Client: The target is a nucleotidyltransferase from Alphaproteobacteria: MPIPDLTPFGVLPTGCYDCTLAEIQARYTTNQHRQELWTSFQQFLHWINNQPRPANCLIDGGFTSDKAAPKDIDVVFDLSGCNDGDRNHWFIVFMSQRNQIYIDYRVDFWVYYPGAGNDLRAFFEYVKPEEALVRGMQPQDRKGLLRVVL

The starting minibinder is: SKNKTAKEIFEEIEKIFAKIIKEIKEKNPDGRIAVIKSMLDLPLSNNIKANLAKQLQIYLIFEYFKNENEEVLKLLIELDKVYDELFDKIISE

Folding the sequences together gives this model.
């Protein structure tokens, strides 16, 4: 499924778009800074290669926008389909290694699992008010996000 | 920490989260802001506090999208400030 063009506000249109890592790379590594972020993200993926796999991975934030120099790549592992052992594994990684993952890979790493009771997609469709103001968006305007199987 | 298992830590976080939601539901608008600000002072690691803040953001965003309640938006703005402070502390550690 193709990744849509950004809206005039410079963000993905509201929705969740199933795509491949190759499609994300092709679409968003548009300058040297973004290529360096993507390379670091690929090192993160290598680091997790022998660890349990989430059902899917959500990618959003400044990297999926027209921002020229995003600070990081926002990544959420959807653990809703994982057994208890795999869920505990990633929860431990999140609780103990999140800041080191950010330092090492510039990945803003989060986990999600079904205890929350809310639609995780709504969370990532939300645009922070400071960013919305800069972009000329209203607080209720939504953005989109990407979903990929690792 | 106190040699707690990941399961025990998760259960404690869920209990704390449920208490925060209960307080937000019961309190007036100023009290709700105070609850959010008090998250910085919880006797927990900054990573755990950041997890709680994100979980609360998910809950509040869902509530905001139901009817675009301005009061919920005020809570989200304050929670963004709390999260940003926690994030700065985390990356400086």
């Amino acid at each position: 499924m193709p990744i849509p063009d950004l809206t005039p506000f410079g963000v993905l249109p509201t929705g969740c778009y199933d795509c491949t890592l190759a499609e994300i790379q092709a679409r968003y590594t548009t300058n040297q800074h973004r290529q360096e972020l993507w390379t670091s993200f690929q090192q993160f993926l290598h680091w997790i290669n022998n660890q349990p796999r989430p059902a899917n991975c959500l990618i959003d934030g400044g990297f999926t926008s027209d921002k020229a120099a995003p600070k990081d790549i926002d990544v959420v592992f959807d653990l809703s389909g994982c057994n208890d052992g795999d869920r505990n594994h990633w929860f431990i990684v999140f609780m103990s290694q999140r800041n080191q993952i950010y330092i090492d890979y510039r990945v803003d790493f989060w986990v999600y699992y079904p205890g929350a009771g809310n639609d995780l997609r709504a969370f990532f469709e939300y645009v922070k008010p400071e960013e919305a103001l800069v972009r000329g968006m209203q607080p209720q305007d939504r953005k989109g996000l990407l979903r990929v199987v690792l | 920490s106190k040699n707690k298992t990941a399961k025990e830590i998760f259960e404690e976080i869920e209990k704390i989260f449920a208490k925060i939601i209960k307080e937000i539901k019961e309190k007036n608008p100023d009290g709700r802001i105070a609850v959010i600000k008090s998250m910085l002072d919880l006797p927990l690691s900054n990573n755990i506090k950041a997890n709680l803040a994100k979980q609360l953001q998910i809950y509040l965003i869902f509530e905001y999208f139901k009817n675009e309640n301005e009061e919920v938006l005020k809570l989200l703005i304050e929670l963004d400030k709390v999260y940003d402070e926690l994030f700065d502390k985390i990356i400086s550690e």

Consultant: The structures and effects discussed here are a model's predictions, plausible but unverified by measurement.

Client: Does the Y59L, Y64K variant improve predicted binding? In binder helix 3, Y59 has no consistent contact and Y64 rests on target Q140.

Consultant: No, a predicted regression, with no reliable placement on the target. Losing the ring against Q140 may matter, but neither edit is isolated.

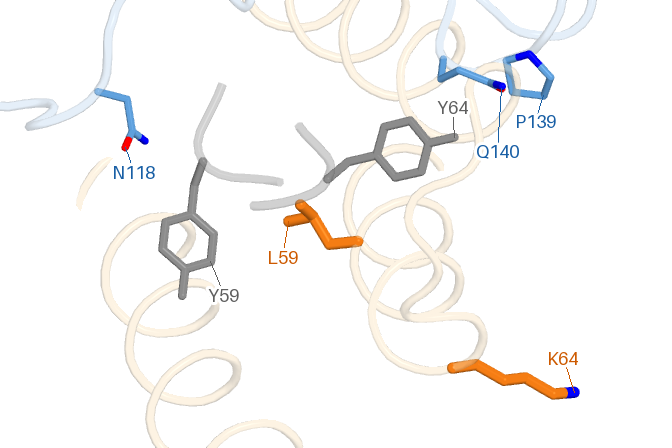
Y59L and Y64K overlaid on the earlier pose near target N118, P139 and Q140, with old side chains gray, new ones orange and target residues blue. Throughout, dashed lines are the polar contacts of just the one model drawn; some don't hold up in repeat predictions, and the text doesn't count them.

Client: My budget covers only predicted gains. Does I9Q qualify? I9, in binder helix 1, grazes target F91.

Consultant: It qualifies; predicted binding goes up, making this the template for further edits. Q9 has no lasting contact, but the binder shifts, bringing its I58 onto target W110 and L120 while losing some other contacts. The benefit is probably indirect.

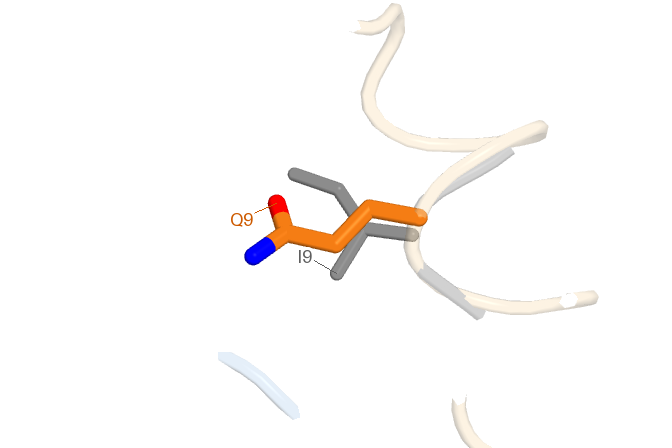
I9Q, with the old binder overlaid on the new pose and no target residue close enough to draw.

Client: Do Q55V and I90V improve complementarity? Q55 in helix 3 touches target F94, and I90 in helix 4 touches target N99.

Consultant: No, modelled binding worsens, and the pose is uncertain. Valine may be too short at either site.

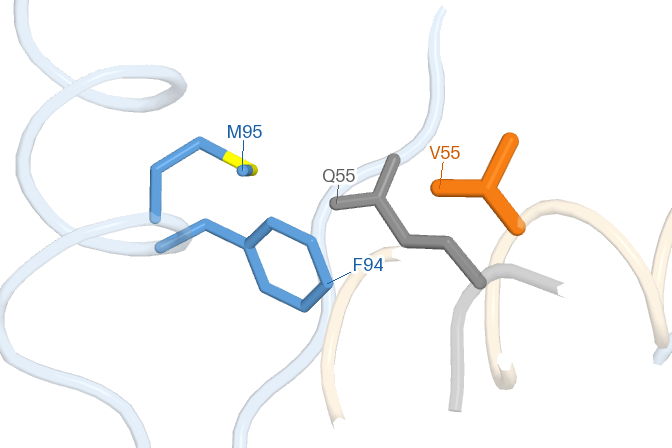
Q55V beside target F94 and M95.

Client: Do F10S, I58L and F65M reduce predicted affinity? F10 touches target F91 and M95; in helix 3, I58 touches target W110, N118, L120 and F123, and F65 meets target Y126.

Consultant: No, predicted affinity seems steady, so the template stays. On the target, S10 touches N88 and F91, L58 keeps only W110 and F123, and M65 adds A122 and F123. Gains and losses may cancel.

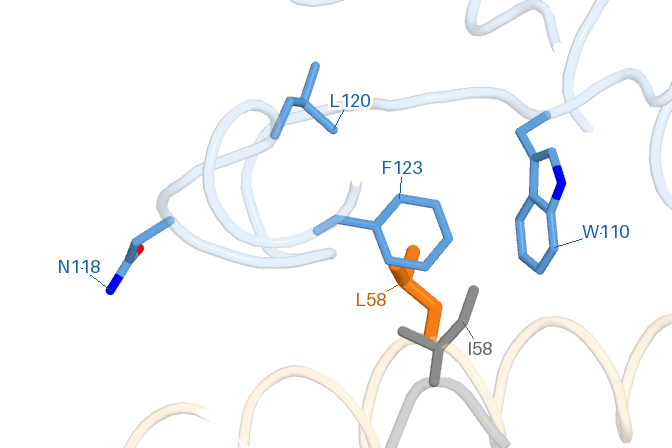
I58L beside target W110, N118, L120 and F123.

Client: Compared with the template, does the Q57V, Y83K version improve predicted binding? Q57 in helix 3 lacks a regular partner; Y83 in helix 4 brushes target R98 and N99.

Consultant: No, computed binding declines, and no dependable pose emerges. Those sparse contacts don't explain why.

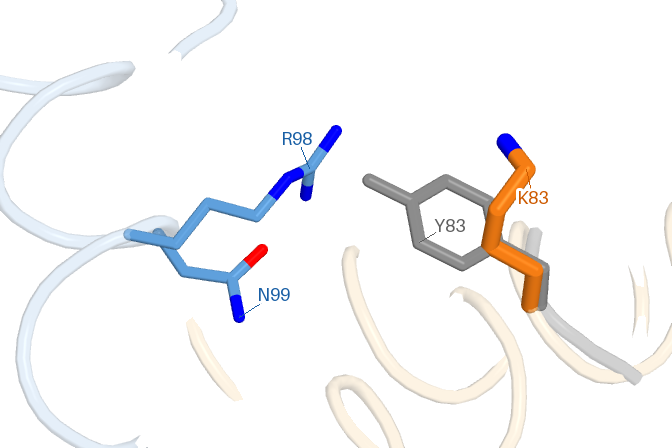
Y83K overlaid on the earlier pose near target R98 and N99.

Client: Is the N51L, F62Q variant an improvement? In helix 3, N51 touches target F94 and M95, hydrogen-bonding to the F94 backbone; F62 lies against target N118 and F123.

Consultant: No; predicted binding is neither better nor worse, and neither edit is kept. In a shifted pose, L51 touches target F91 and F94, while Q62 hydrogen-bonds to the target backbone at G117 and D119, perhaps an even trade.

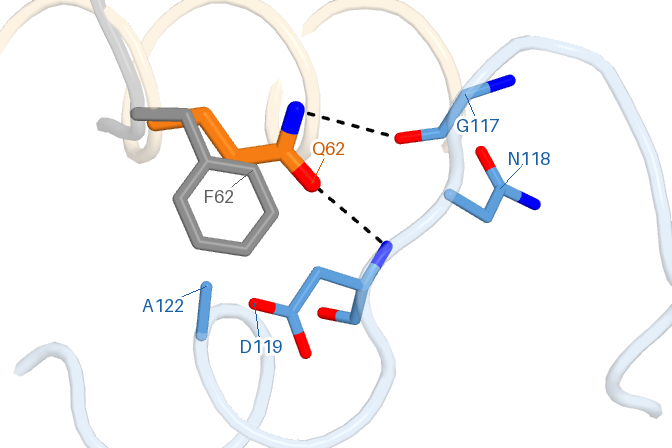
F62Q near target G117, N118, D119 and A122, with the old binder overlaid on the new pose.

Client: Do F10Y and F87K qualify for my budget? F10 sits against target F91 and M95, and F87 in helix 4 against target Y102.

Consultant: They qualify; expected binding rises, and both enter the template. The pose shifts, but both positions keep those partners, and K87 adds salt bridges to target D72 and D108. That charge pairing plausibly outweighs repulsion from nearby target K128, though Y10 may contribute too.

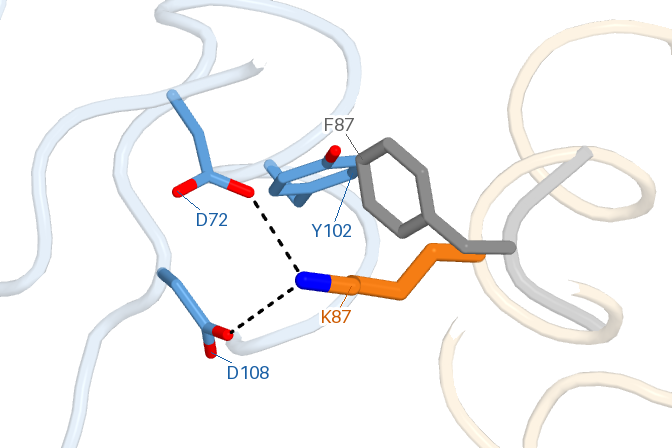
F87K near target D72, Y102 and D108, with the old binder overlaid on the new pose.

Client: Do F62V, D80I and I91V improve complementarity? F62 touches target N118, A122 and F123. In helix 4, D80 hydrogen-bonds to target Y126 and touches K128; I91 meets target Y102, I103 and R106.

Consultant: No, predicted binding worsens sharply, leaving no trustworthy pose. Shrinking hydrophobic side chains while removing a hydrogen bond probably costs too much.

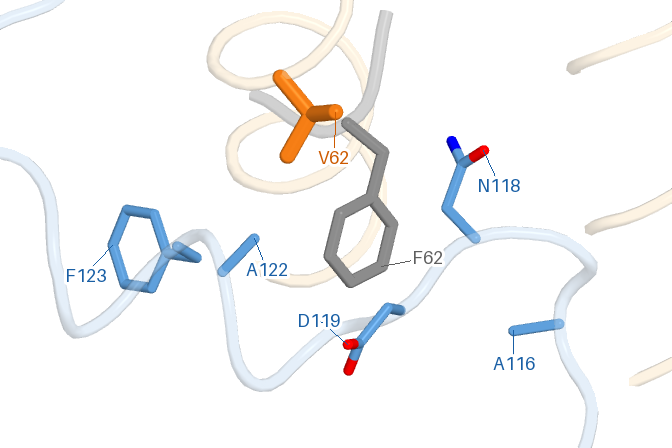
F62V beside target A116, N118, D119, A122 and F123.

Client: Do I13F and N47V reduce modelled affinity? I13 in helix 1 skims target M95; N47 in helix 3 hydrogen-bonds to target N99 through side chain and backbone.

Consultant: Yes, modelled affinity seems to decrease. F13 settles against M95, but V47 touches N99 without hydrogen bonds, which may be the cost.

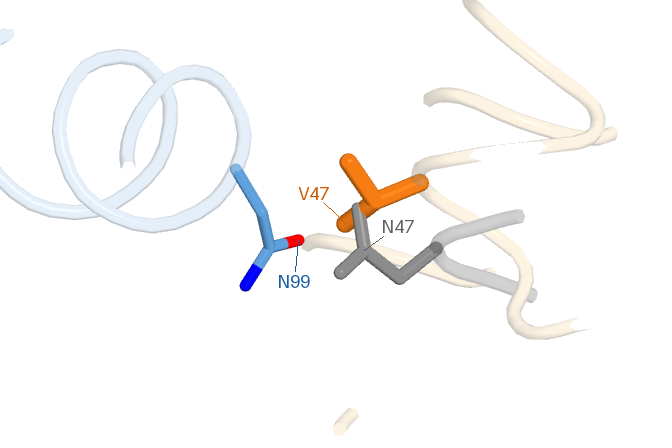
N47V beside target N99.

Client: Against the template, does I61V improve predicted binding? I61 in helix 3 contacts target F123 and Y126.

Consultant: No, predicted binding is on a par, so isoleucine stays. Valine reaches both rings, suggesting the extra carbon is dispensable.

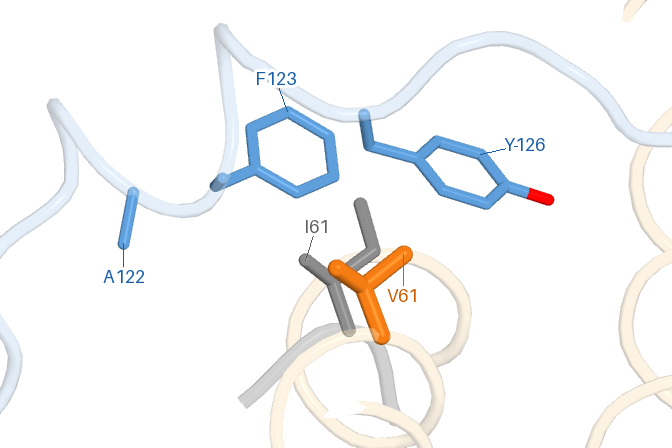
I61V beside target A122, F123 and Y126.

Client: Does the L73H, D80E variant represent an improvement? In helix 4, L73 touches target P129 and P139; D80 hydrogen-bonds to target Y126 and touches K128.

Consultant: No, a predicted regression. H73 keeps both prolines. E80 trades the Y126 bond for one to the backbone of target E130, close to that residue's negative charge, and binder D84 loses its salt bridge to target K128. Crowded acids may be responsible.

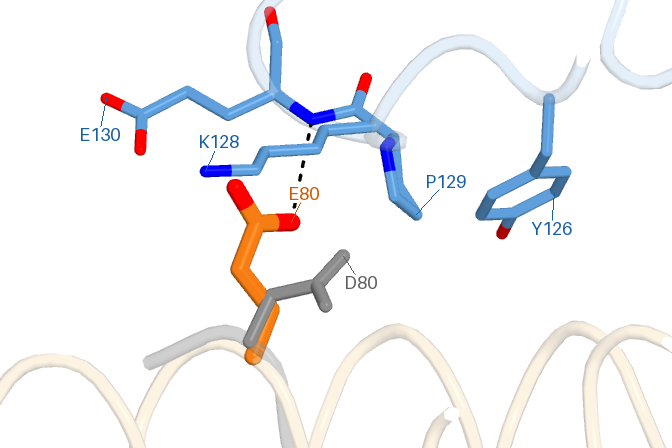
D80E beside target Y126, K128, P129 and E130.

Client: Do N47Q and I91L earn a place in my budget? N47 hydrogen-bonds to target N99; I91 leans on target Y102, I103 and R106.

Consultant: They do; computed binding goes up, and both join the template. Q47 retains the backbone bond to N99, and L91 keeps the same neighbours. The contacts offer no clear explanation.

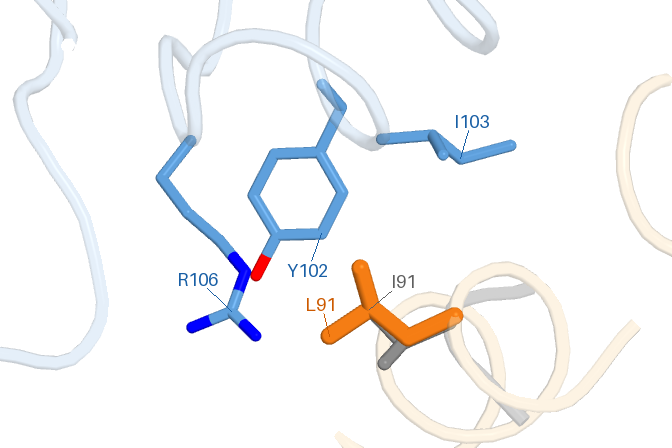
I91L beside target Y102, I103 and R106.

Client: Do A50S, N51I and F65Y in helix 3 improve complementarity? A50 grazes target R98 and N99, N51 now hydrogen-bonds to both, and F65 touches target A122, Y126 and R142.

Consultant: Yes, predicted binding improves, and this becomes the template. S50 takes over the hydrogen bonds, I51 lies against target F94 and M95, and Y65 keeps A122 and R142. Dividing polar and hydrophobic roles between neighbours may help, though no edit can be credited alone.

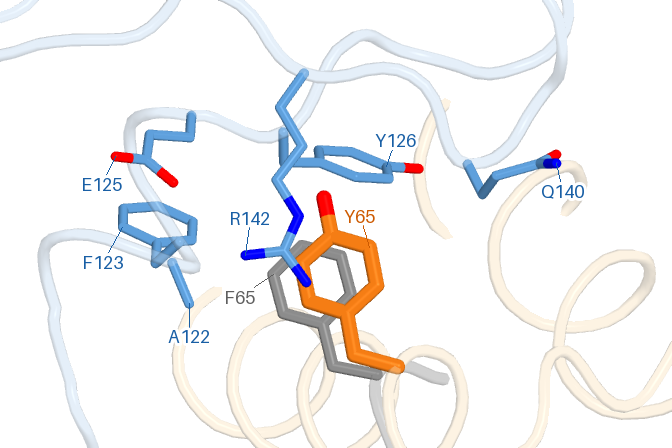
F65Y beside target A122, F123, E125, Y126, Q140 and R142.

Client: Do Y10L, I51E and Y83K reduce expected affinity? Y10 touches target F91 and M95, I51 touches target F94 and M95, and Y83 hydrogen-bonds to target R98 and D108.

Consultant: Yes, expected affinity falls steeply, with no credible pose. Glutamate probably suits that hydrophobic patch poorly, and lysine may be repelled by R98.

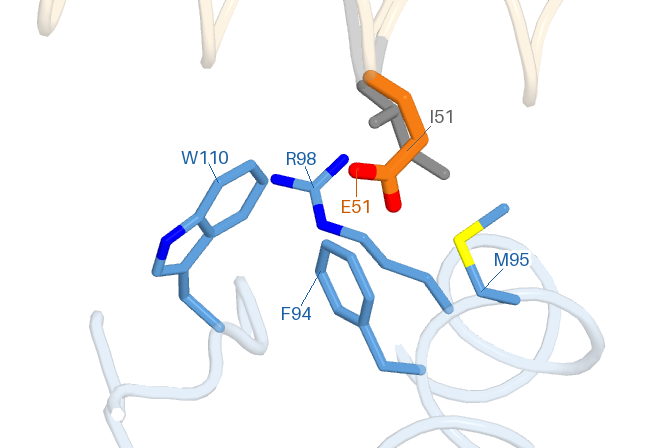
I51E overlaid on the earlier pose near target F94, M95, R98 and W110.

Client: Compared with the template, do Y64K, K81R and K87Q improve predicted binding? Y64 touches target P139 and Q140. In helix 4, K81 forms a salt bridge with target E130, and K87 with target D72 and D108.

Consultant: No, predicted binding declines greatly, and the placement is unreliable. Neutral glutamine cannot form K87's salt bridges, a likely cost, although Y64K also appears in an earlier losing variant.

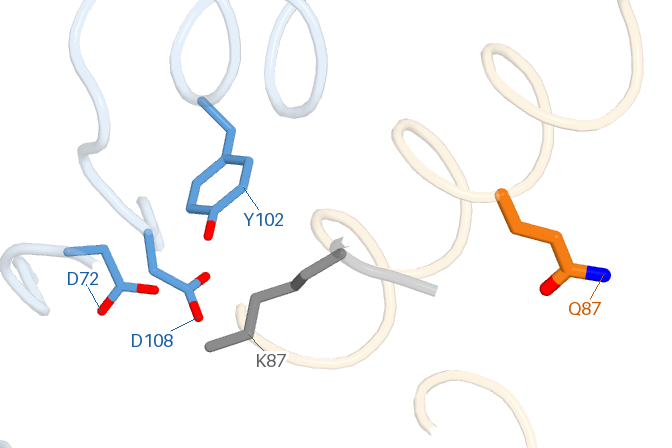
K87Q overlaid on the earlier pose near target D72, Y102 and D108.

Client: Is the K54F, E68Q variant an improvement? K54 in helix 3 lies along target W110 and F123; E68, in a loop, touches target Q140.

Consultant: No, a modelled regression. Both positions keep their partners and F54 adds target L120, but binder Q55 and I58 lose W110, and S50 loses its bond to target N99. The bulky ring may displace its neighbours.

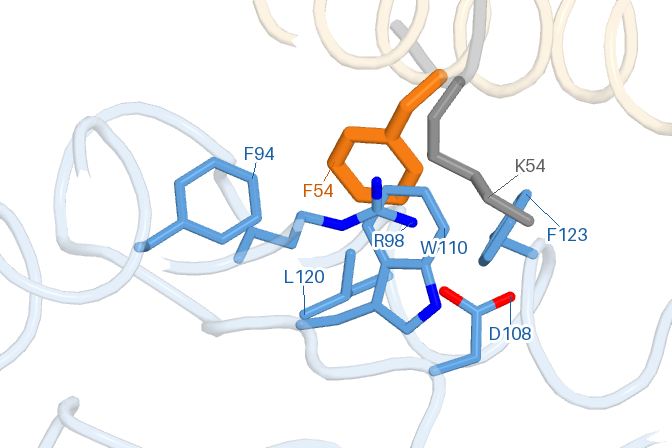
K54F beside target F94, R98, D108, W110, L120 and F123.

Client: Which design is best overall?

Consultant: The template carrying I9Q, F10Y, N47Q, A50S, N51I, F65Y, F87K and I91L has a confidently modelled interface and is predicted to bind far better than the start: SKNKTAKEQYEEIEKIFAKIIKEIKEKNPDGRIAVIKSMLDLPLSNQIKSILAKQLQIYLIFEYYKNENEEVLKLLIELDKVYDELKDKILSE

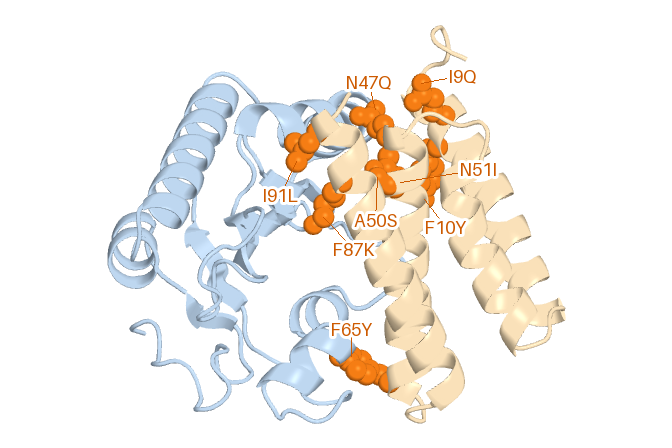
The final complex, with the target pale blue, the binder pale orange and side chains that differ from the start as orange spheres.

Client: What does this target want from a binder?

Consultant: The predictions favor hydrophobic packing bordered by matched polar groups. That means an aromatic at binder position 10 and an aliphatic at 51 over target F91, F94 and M95, with aliphatics at 58 and 61 along target W110, F123 and Y126. Binder Y64, Y65 and L91 extend the packing, while position 9 can be polar.

They also favor hydrogen bonders at binder 47, 50 and 83 around target R98 and N99, and a short acid at 80 for target Y126. Charges pair up: binder K87 with target D72 and D108, K81 with target E130, and D84 with target K128.

They disfavor variants with lysine at 64 or 83, glutamate at 51 or 80, a bulky ring at 54, glutamine replacing K87, or valine at 47, 55, 62, 90 or 91. Those edits all come in combinations, so each warning is an inference.